# Fitting a minibinder to the iron transport protein FeoA

The surface of FeoA covered by this 85-residue minibinder is a patch of β-sheet with an exposed strand edge, bordered by loops and helices. It mixes small nonpolar side chains and methionines with long, charged ones.

The target sequence: MKKLSQLQIGKTGIIKEFTDLEMSLKLMEMGCLPGEEIKVERVAPLGDPIAVNVSGYMLSLRKQEASTIILQ

The starting binder: MTLRELAIDFILEKFNPPRAKFRLKEVGGRAKIKLKLRQREDDSAPTLYYVGLVRAKDGEIEVLNEKYMEDAPEEEVEKAFEEIQ

Modelled complex:
Amino acid sequence: MKKLSQLQIGKTGIIKEFTDLEMSLKLMEMGCLPGEEIKVERVAPLGDPIAVNVSGYMLSLRKQEASTIILQ
Amino acid sequence: MTLRELAIDFILEKFNPPRAKFRLKEVGGRAKIKLKLRQREDDSAPTLYYVGLVRAKDGEIEVLNEKYMEDAPEEEVEKAFEEIQ
Repeated sequence: MKKLSQLQIGKTGIIKEFTDLEMSLKLMEMGCLPGEEIKVERVAPLGDPIAVNVSGYMLSLRKQEASTIILQ
Repeated sequence: MTLRELAIDFILEKFNPPRAKFRLKEVGGRAKIKLKLRQREDDSAPTLYYVGLVRAKDGEIEVLNEKYMEDAPEEEVEKAFEEIQ
């Protein structure tokens, strides 16, 4: 089970599913949809938040939020 | 580190944005930033955008210009982002 929060800087994954229903609604509203490509661009020095690229646009997420995204 | 990477780090460190869309556009050795800092969710505080222009200086970000925009239409924010100098 691969979580977005575990993806190394510069790596890309494809969103598969979510582990938290309420959070998934917020993340999908931001464009994090199953099947979308997502890349970890940068991580703040303390590990939180992280900056990701979702199919061409930038999104910051807290690591806890990223941990609810499962990659294919 | 590239200007893009420095600018992203700058955004994360300066604003610590919890869940925010942002955009970077590099022009002539500088980077334009558009960031939604807050979304109004009922009677809460107004929607807030940041628009900035930065460059790299000695491995760090130098802010050349910036503005904050409250409850502005997205078209107005986009115009500010495109025109900032």

The binder's first helix lies across target Arg42, Pro49 and Ala51. The following loop passes target Arg62 and Glu65, and the binder's first strand then pairs with the target backbone at Met58 and Ser60. Each candidate makes one or two substitutions in the running best, initially this design. All structures and outcomes here are a model's predictions, plausible but untested by experiment.

## 1. L12Y and K21V

The candidate combining L12Y in the first helix with K21V in the first strand ranks far worse than the start. Binder Leu12 originally nestles among target Arg42, Ala44, Pro49, Ile50 and Ala51, while binder Lys21 lies against target Met30 and Tyr57. The variant cannot be placed reliably. Tyrosine may crowd the leucine's site, but either substitution could be responsible.

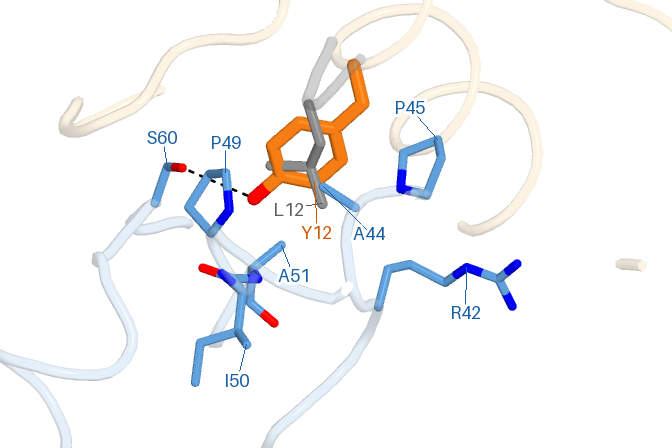
L12Y, with the old side chain gray and the new one orange, beside target Arg42, Pro49, Ile50 and Ala51 in blue. Here and below, any dashes link polar atoms that lie close in one sampled model; only those that persist from model to model count as bonds in the text.

## 2. D9F

D9F, in the first helix, scores far below the starting design. The aspartate forms a salt bridge with target Arg42, which phenylalanine cannot do, and the model finds no convincing arrangement for the complex. That charge pair probably helps locate the helix.

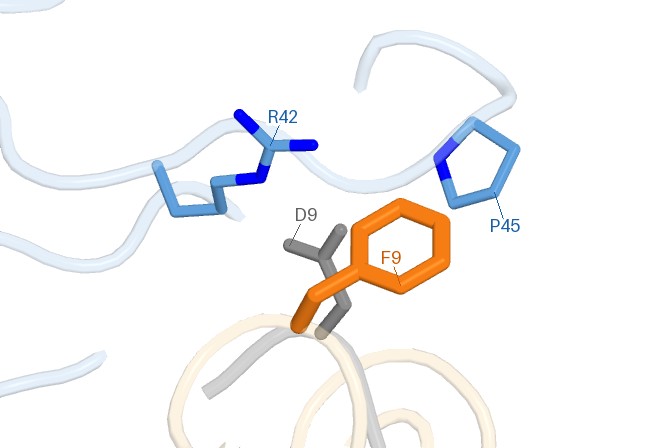
D9F beside target Arg42 and Pro45.

## 3. P18H and F22V

With P18H in the loop and F22V in the first strand, the candidate comes out far behind in the prediction. Binder Pro18 touches target Arg62 and shares a backbone hydrogen bond with it. Binder Phe22 covers target Ala51, Met58, Leu59 and Ser60, pairing with the Met58 backbone. Valine would cover less of this patch, though with no dependable docking and both residues changed, the cause remains uncertain.

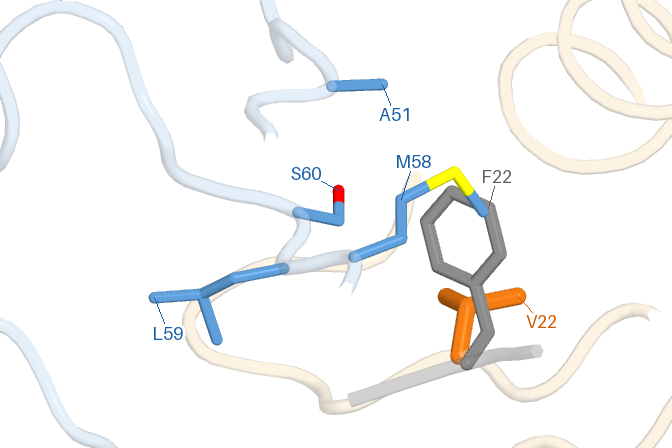
F22V near target Ala51, Met58, Leu59 and Ser60.

## 4. A20L and F22S

The first-strand substitutions A20L and F22S are together predicted to be strongly deleterious. Binder Ala20 and Phe22 make backbone hydrogen bonds to target Ser60 and Met58, respectively, whereas the variant has no well-defined position. Serine gives up the ring's nonpolar surface, and leucine adds bulk beside the paired strands. Either might unsettle the pairing.

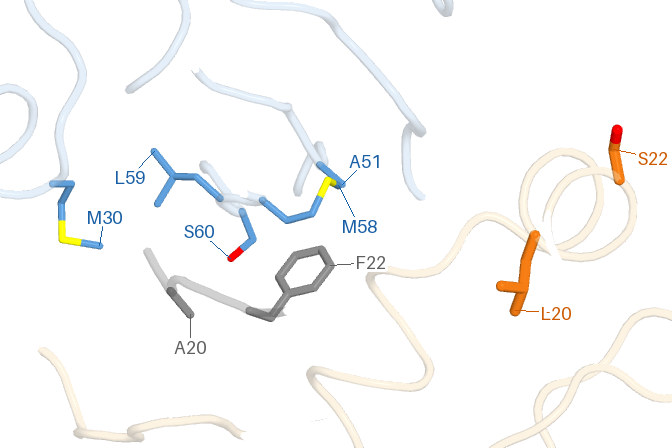
F22S and A20L, overlaid on the earlier design's pose, with target Met30, Ala51, Met58 and Ser60.

## 5. D9W and K21M

D9W together with K21M is far inferior by the score. No trustworthy complex emerges to show whether methionine takes the lysine's place against target Met30 and Tyr57. Tryptophan, like phenylalanine before it, removes the charge that pairs with target Arg42, making D9W the likelier cause.

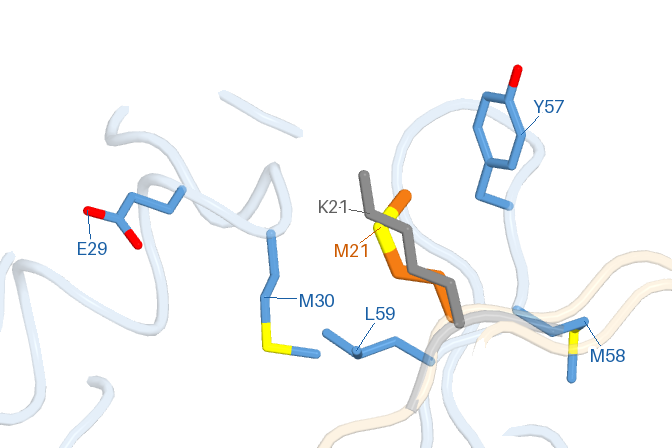
K21M near target Glu29, Met30 and Tyr57.

## 6. I8D and R19K

Pairing I8D in the first helix with R19K in the loop ranks far worse. In the start, binder Ile8 rests on target Arg42 and Met58, and binder Arg19 runs along target Lys26 and Met30 to a salt bridge with Glu65. The variant's placement is unresolved. Aspartate is a poor neighbour for methionine, and lysine offers less reach than arginine, but these effects cannot be separated.

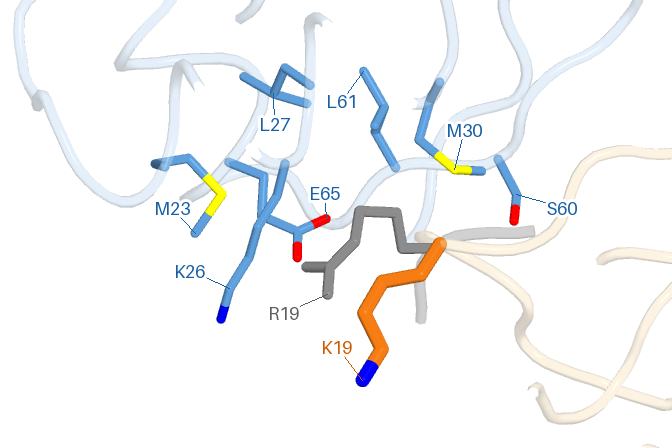
R19K, overlaid on the earlier design's pose, with target Lys26, Met30 and Glu65.

## 7. L35M

L35M, in the second strand, scores above the start and becomes the running best. The leucine has no persistent target contact, and methionine only grazes target Ser60.

The loop's contacts also shift. Binder Pro17 now meets target Pro49, and the backbone hydrogen bond to target Ser60 passes from binder Pro17 to Pro18, which lets go of target Arg62. The flexible methionine may let the loop settle differently, since its own contact seems too slight to explain the gain.

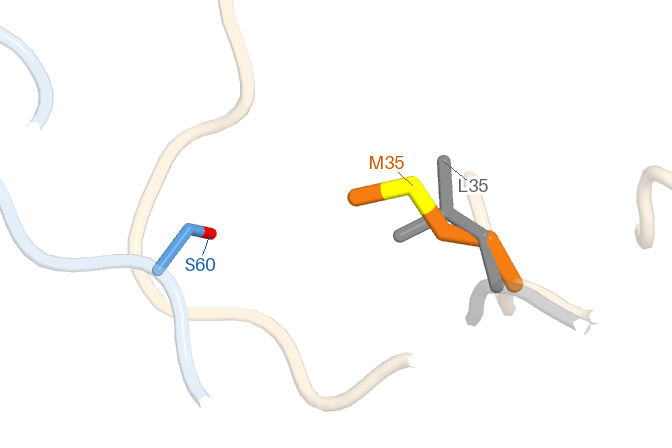
L35M beside target Ser60.

## 8. P18G and L53V

Adding P18G in the loop and L53V in the third strand is predicted to be beneficial, and both join L35M in the running best. Binder Gly18 keeps the backbone hydrogen bond to target Ser60, while binder Pro17 gains one to target Arg62. Binder position 53 has no lasting target contact with either side chain. Glycine's backbone freedom may help the loop fit, although valine could contribute through the binder's own fold.

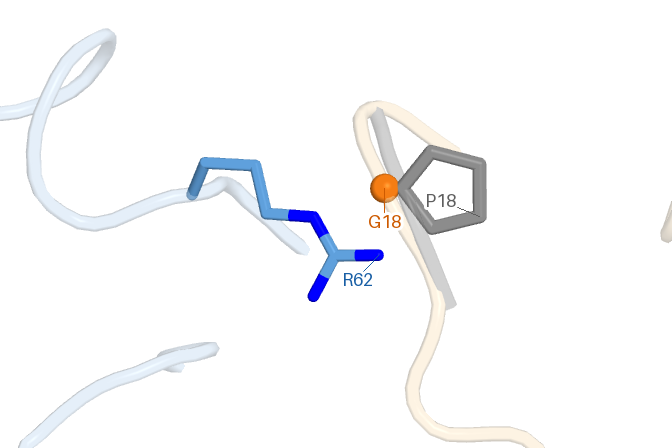
P18G beside target Arg62.

## 9. R19W

The loop substitution R19W falls far behind the running best in the prediction. Tryptophan keeps contact with target Lys26, Met30 and Glu65, adds Leu27 and Leu61, and removes a positive charge close to Lys26. However, the salt bridge to target Glu65 disappears, as does binder Pro17's hydrogen bond to target Arg62. The extra packing apparently cannot repay those polar losses.

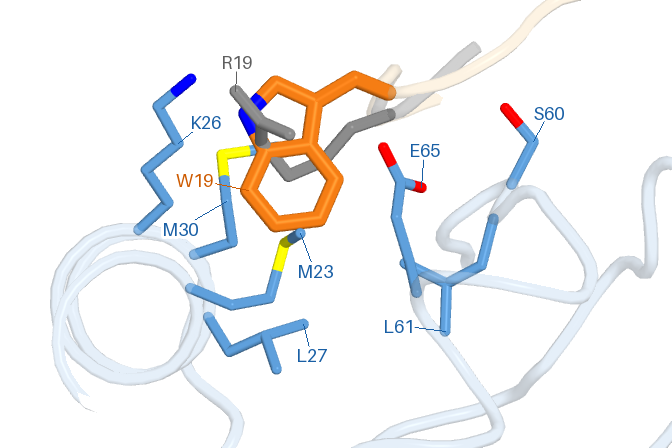
R19W among target Lys26, Leu27, Met30, Leu61 and Glu65.

## 10. K21M

On its own, K21M is predicted to be about neutral, so the running best keeps its lysine. Both side chains lie against target Met30, and methionine also reaches target Tyr57. A long, flexible chain seems sufficient at this strand position, charged or not. This strengthens the suspicion of D9W in candidate 5, although the background differs.

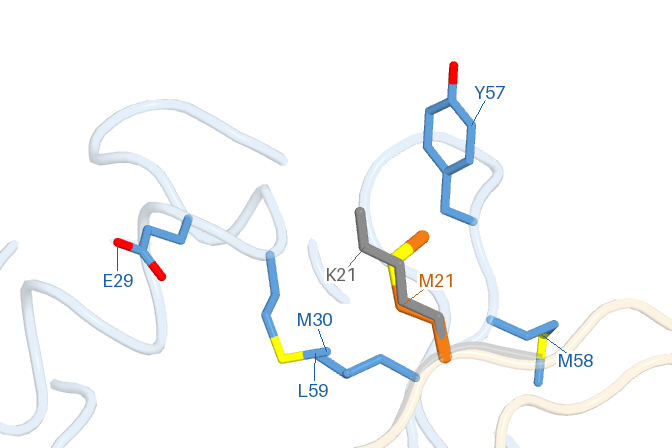
K21M with target Met30, Tyr57 and Met58.

## 11. I8K

I8K ranks far worse than the running best. Lysine preserves the isoleucine's contacts with target Arg42 and Met58 and forms a salt bridge with target Glu41, but binder Arg4 loses its own bridge to that glutamate. The helix thus appears merely to exchange one charge pair for another while giving up a branched, nonpolar side chain.

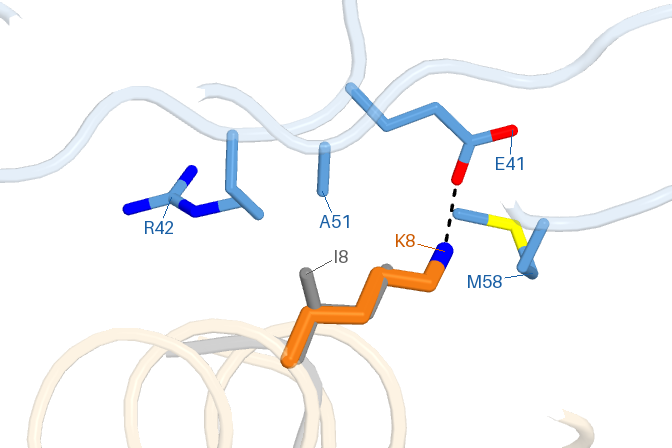
I8K near target Glu41, Arg42 and Met58.

## 12. N16D and G18Y

The loop substitutions N16D and G18Y together score far below the running best. There, binder Asn16 hydrogen-bonds to target Arg62 through both backbone and side chain. Aspartate retains the backbone bond and makes a salt bridge. Binder Tyr18 leans on the same arginine but loses the glycine's backbone bond to target Ser60. Restricting the loop with tyrosine is a plausible cost, though the aspartate is not cleared.

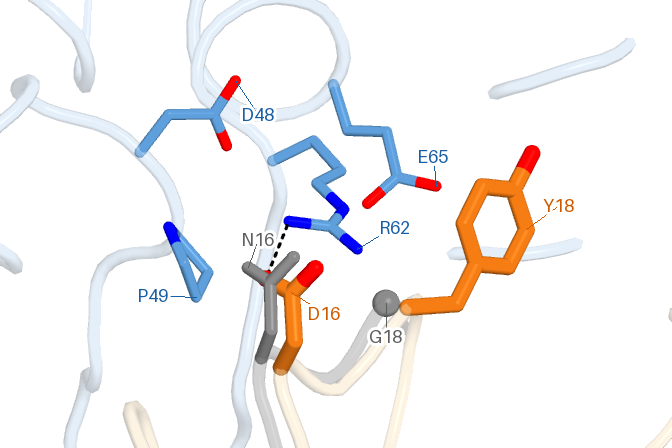
N16D and G18Y near target Asp48, Pro49, Arg62 and Glu65.

## 13. L12P

L12P is predicted to be severely deleterious. The leucine sits against target Arg42, Pro49, Ile50 and Ala51, and the proline variant yields no credible docking. Proline has neither leucine's reach nor a backbone amide hydrogen, so it probably both vacates this site and distorts the first helix.

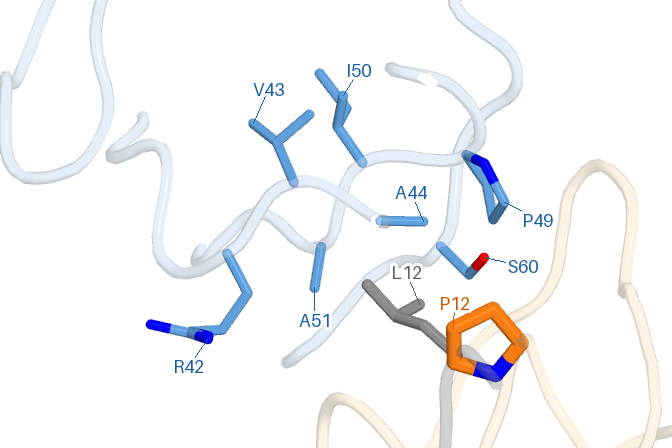
L12P near target Arg42, Pro49, Ile50 and Ala51.

## 14. R4L and N16S

R4L in the first helix, combined with N16S in the loop, is inferior by the score. Leucine forfeits the salt bridge to target Glu41. Serine maintains the asparagine's hydrogen bonding to target Arg62, but binder Pro17 loses its bond there. Binder Arg19 also loses its packing against target Glu65, while binder Phe22 gains contact with target Ser60. The cost could arise in the helix, the loop or both.

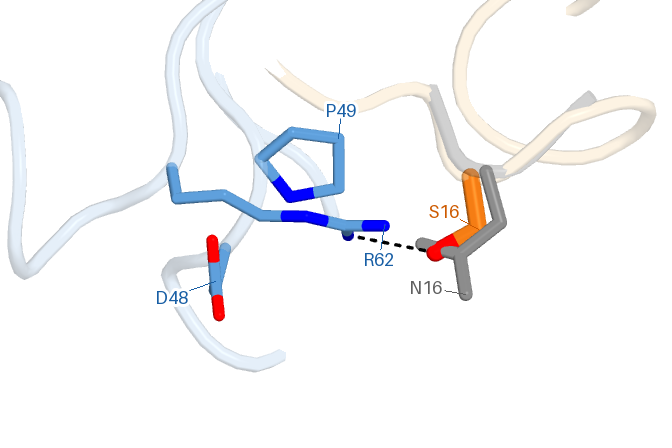
N16S beside target Asp48, Pro49 and Arg62.

## 15. L12F

With L12F, the candidate ranks worse than the running best. The ring keeps all the leucine's partners and adds target Val43 and Ala44, yet binder Ile8, a helical turn away, loses touch with target Met58. A larger residue may prop the helix away from the sheet, which would also fit the tyrosine in candidate 1.

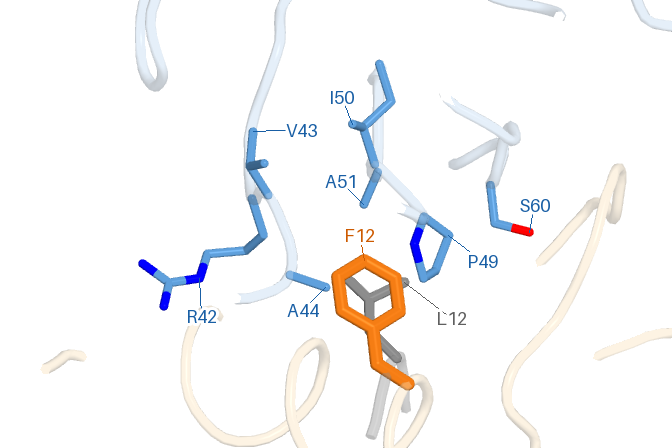
L12F among target Arg42, Val43, Ala44, Pro49 and Ala51.

## 16. D9E and K21V

D9E with K21V comes out behind in the prediction. Glutamate retains both the packing and the salt bridge with target Arg42. Valine only brushes target Met30, Met58 and Leu59, where lysine lay firmly against Met30. Binder Leu12 and Glu13 gain contacts with target Val43 and Pro45, respectively. Valine may be too short, or the longer glutamate may nudge the helix; the contacts do not settle which.

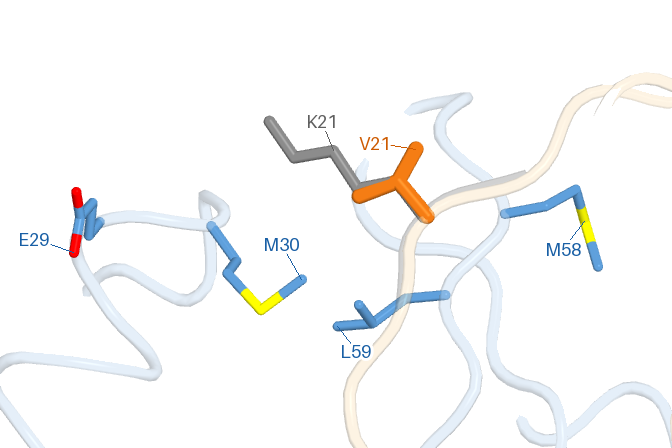
K21V near target Met30, Met58 and Leu59.

## 17. A20L and M35E

The strand substitutions A20L and M35E score far below the running best. Binder Leu20 keeps the alanine's backbone hydrogen bonding to target Ser60, but binder Glu35 loses the methionine's light touch on that serine. Binder Pro17 parts from target Pro49 and Arg62, while binder Glu13 reaches target Pro45 and binder Arg19 reaches target Leu27. Either the added bulk or the new charge could be displacing the loop.

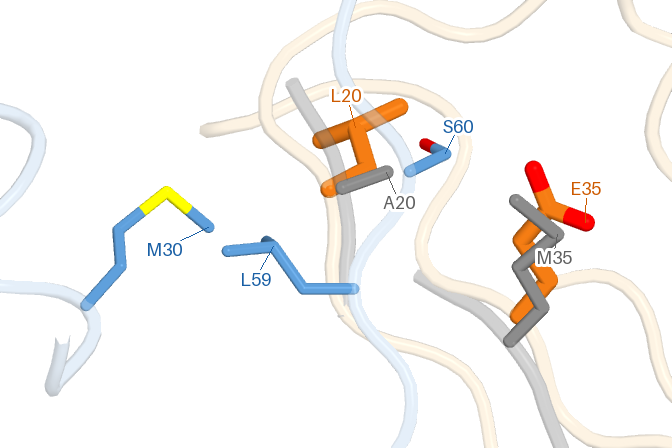
A20L and M35E with target Met30, Leu59 and Ser60.

## 18. N16P

By the score, N16P is far inferior to the running best. Proline loses the asparagine's hydrogen bonds to target Arg62 and makes no stable contact of its own. Binder Pro17 loses its contacts with target Ser60 and Arg62, and binder Gly18 its bond to Ser60. New contacts from binder Lys21 to the target Met30 backbone and from binder Phe22 to target Ser60 do not compensate. The rigid ring probably reshapes the loop.

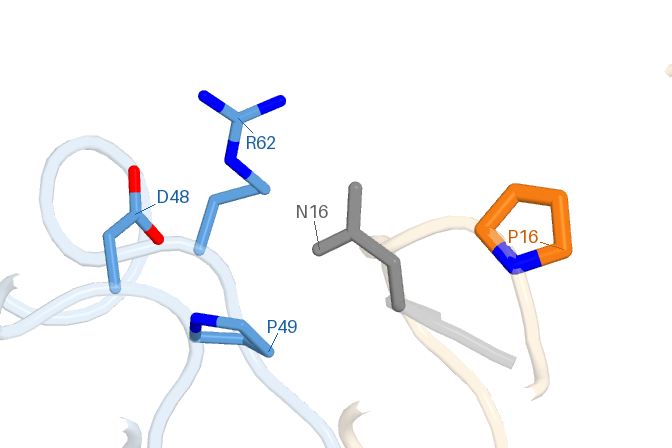
N16P beside target Asp48, Pro49 and Arg62.

## The final design

The overall best is candidate 8, carrying P18G, L35M and L53V. It ranks far better than the start, and its interface is modelled with confidence.

Its sequence: MTLRELAIDFILEKFNPGRAKFRLKEVGGRAKIKMKLRQREDDSAPTLYYVGVVRAKDGEIEVLNEKYMEDAPEEEVEKAFEEIQ

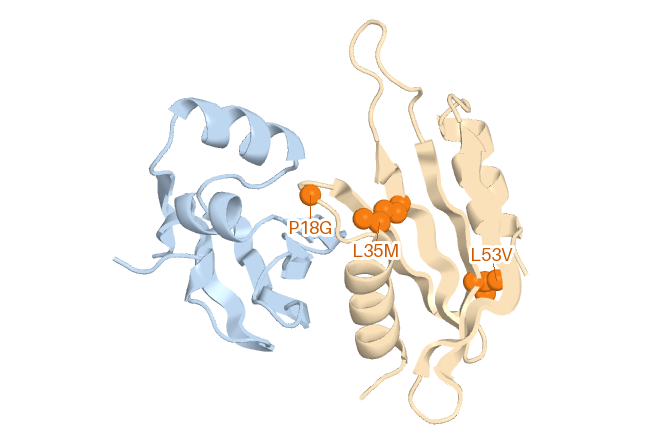
The final complex, with the target pale blue, the binder pale orange and the side chains that differ from the start as orange spheres.

## What FeoA wants from a binder

Along the binder's first helix, the predictions favor medium-sized aliphatic residues, Ile8 and Leu12, flanked by complementary charges: Arg4 for target Glu41 and Asp9 for target Arg42. Along the first strand, they favor backbone pairing with target Met58 and Ser60, and a long side chain at binder position 21 against target Met30. The binder's small Ala20 and aromatic Phe22 look worth keeping, although neither is changed in isolation.

In the binder's loop, they favor hydrogen bonding from Asn16 and Pro17 to target Arg62 and from Gly18 to target Ser60, with Arg19 reaching target Glu65. Both gains accompany changes in this loop's contacts, one with binder Met35 and the other with Gly18 and Val53 together.

On the binder, the predictions disfavor charge at position 8, aromatic residues at 9, 12 or 19, and proline at 12 or 16. Added contacts tend not to help when they cost an existing salt bridge or the loop's hydrogen bonds.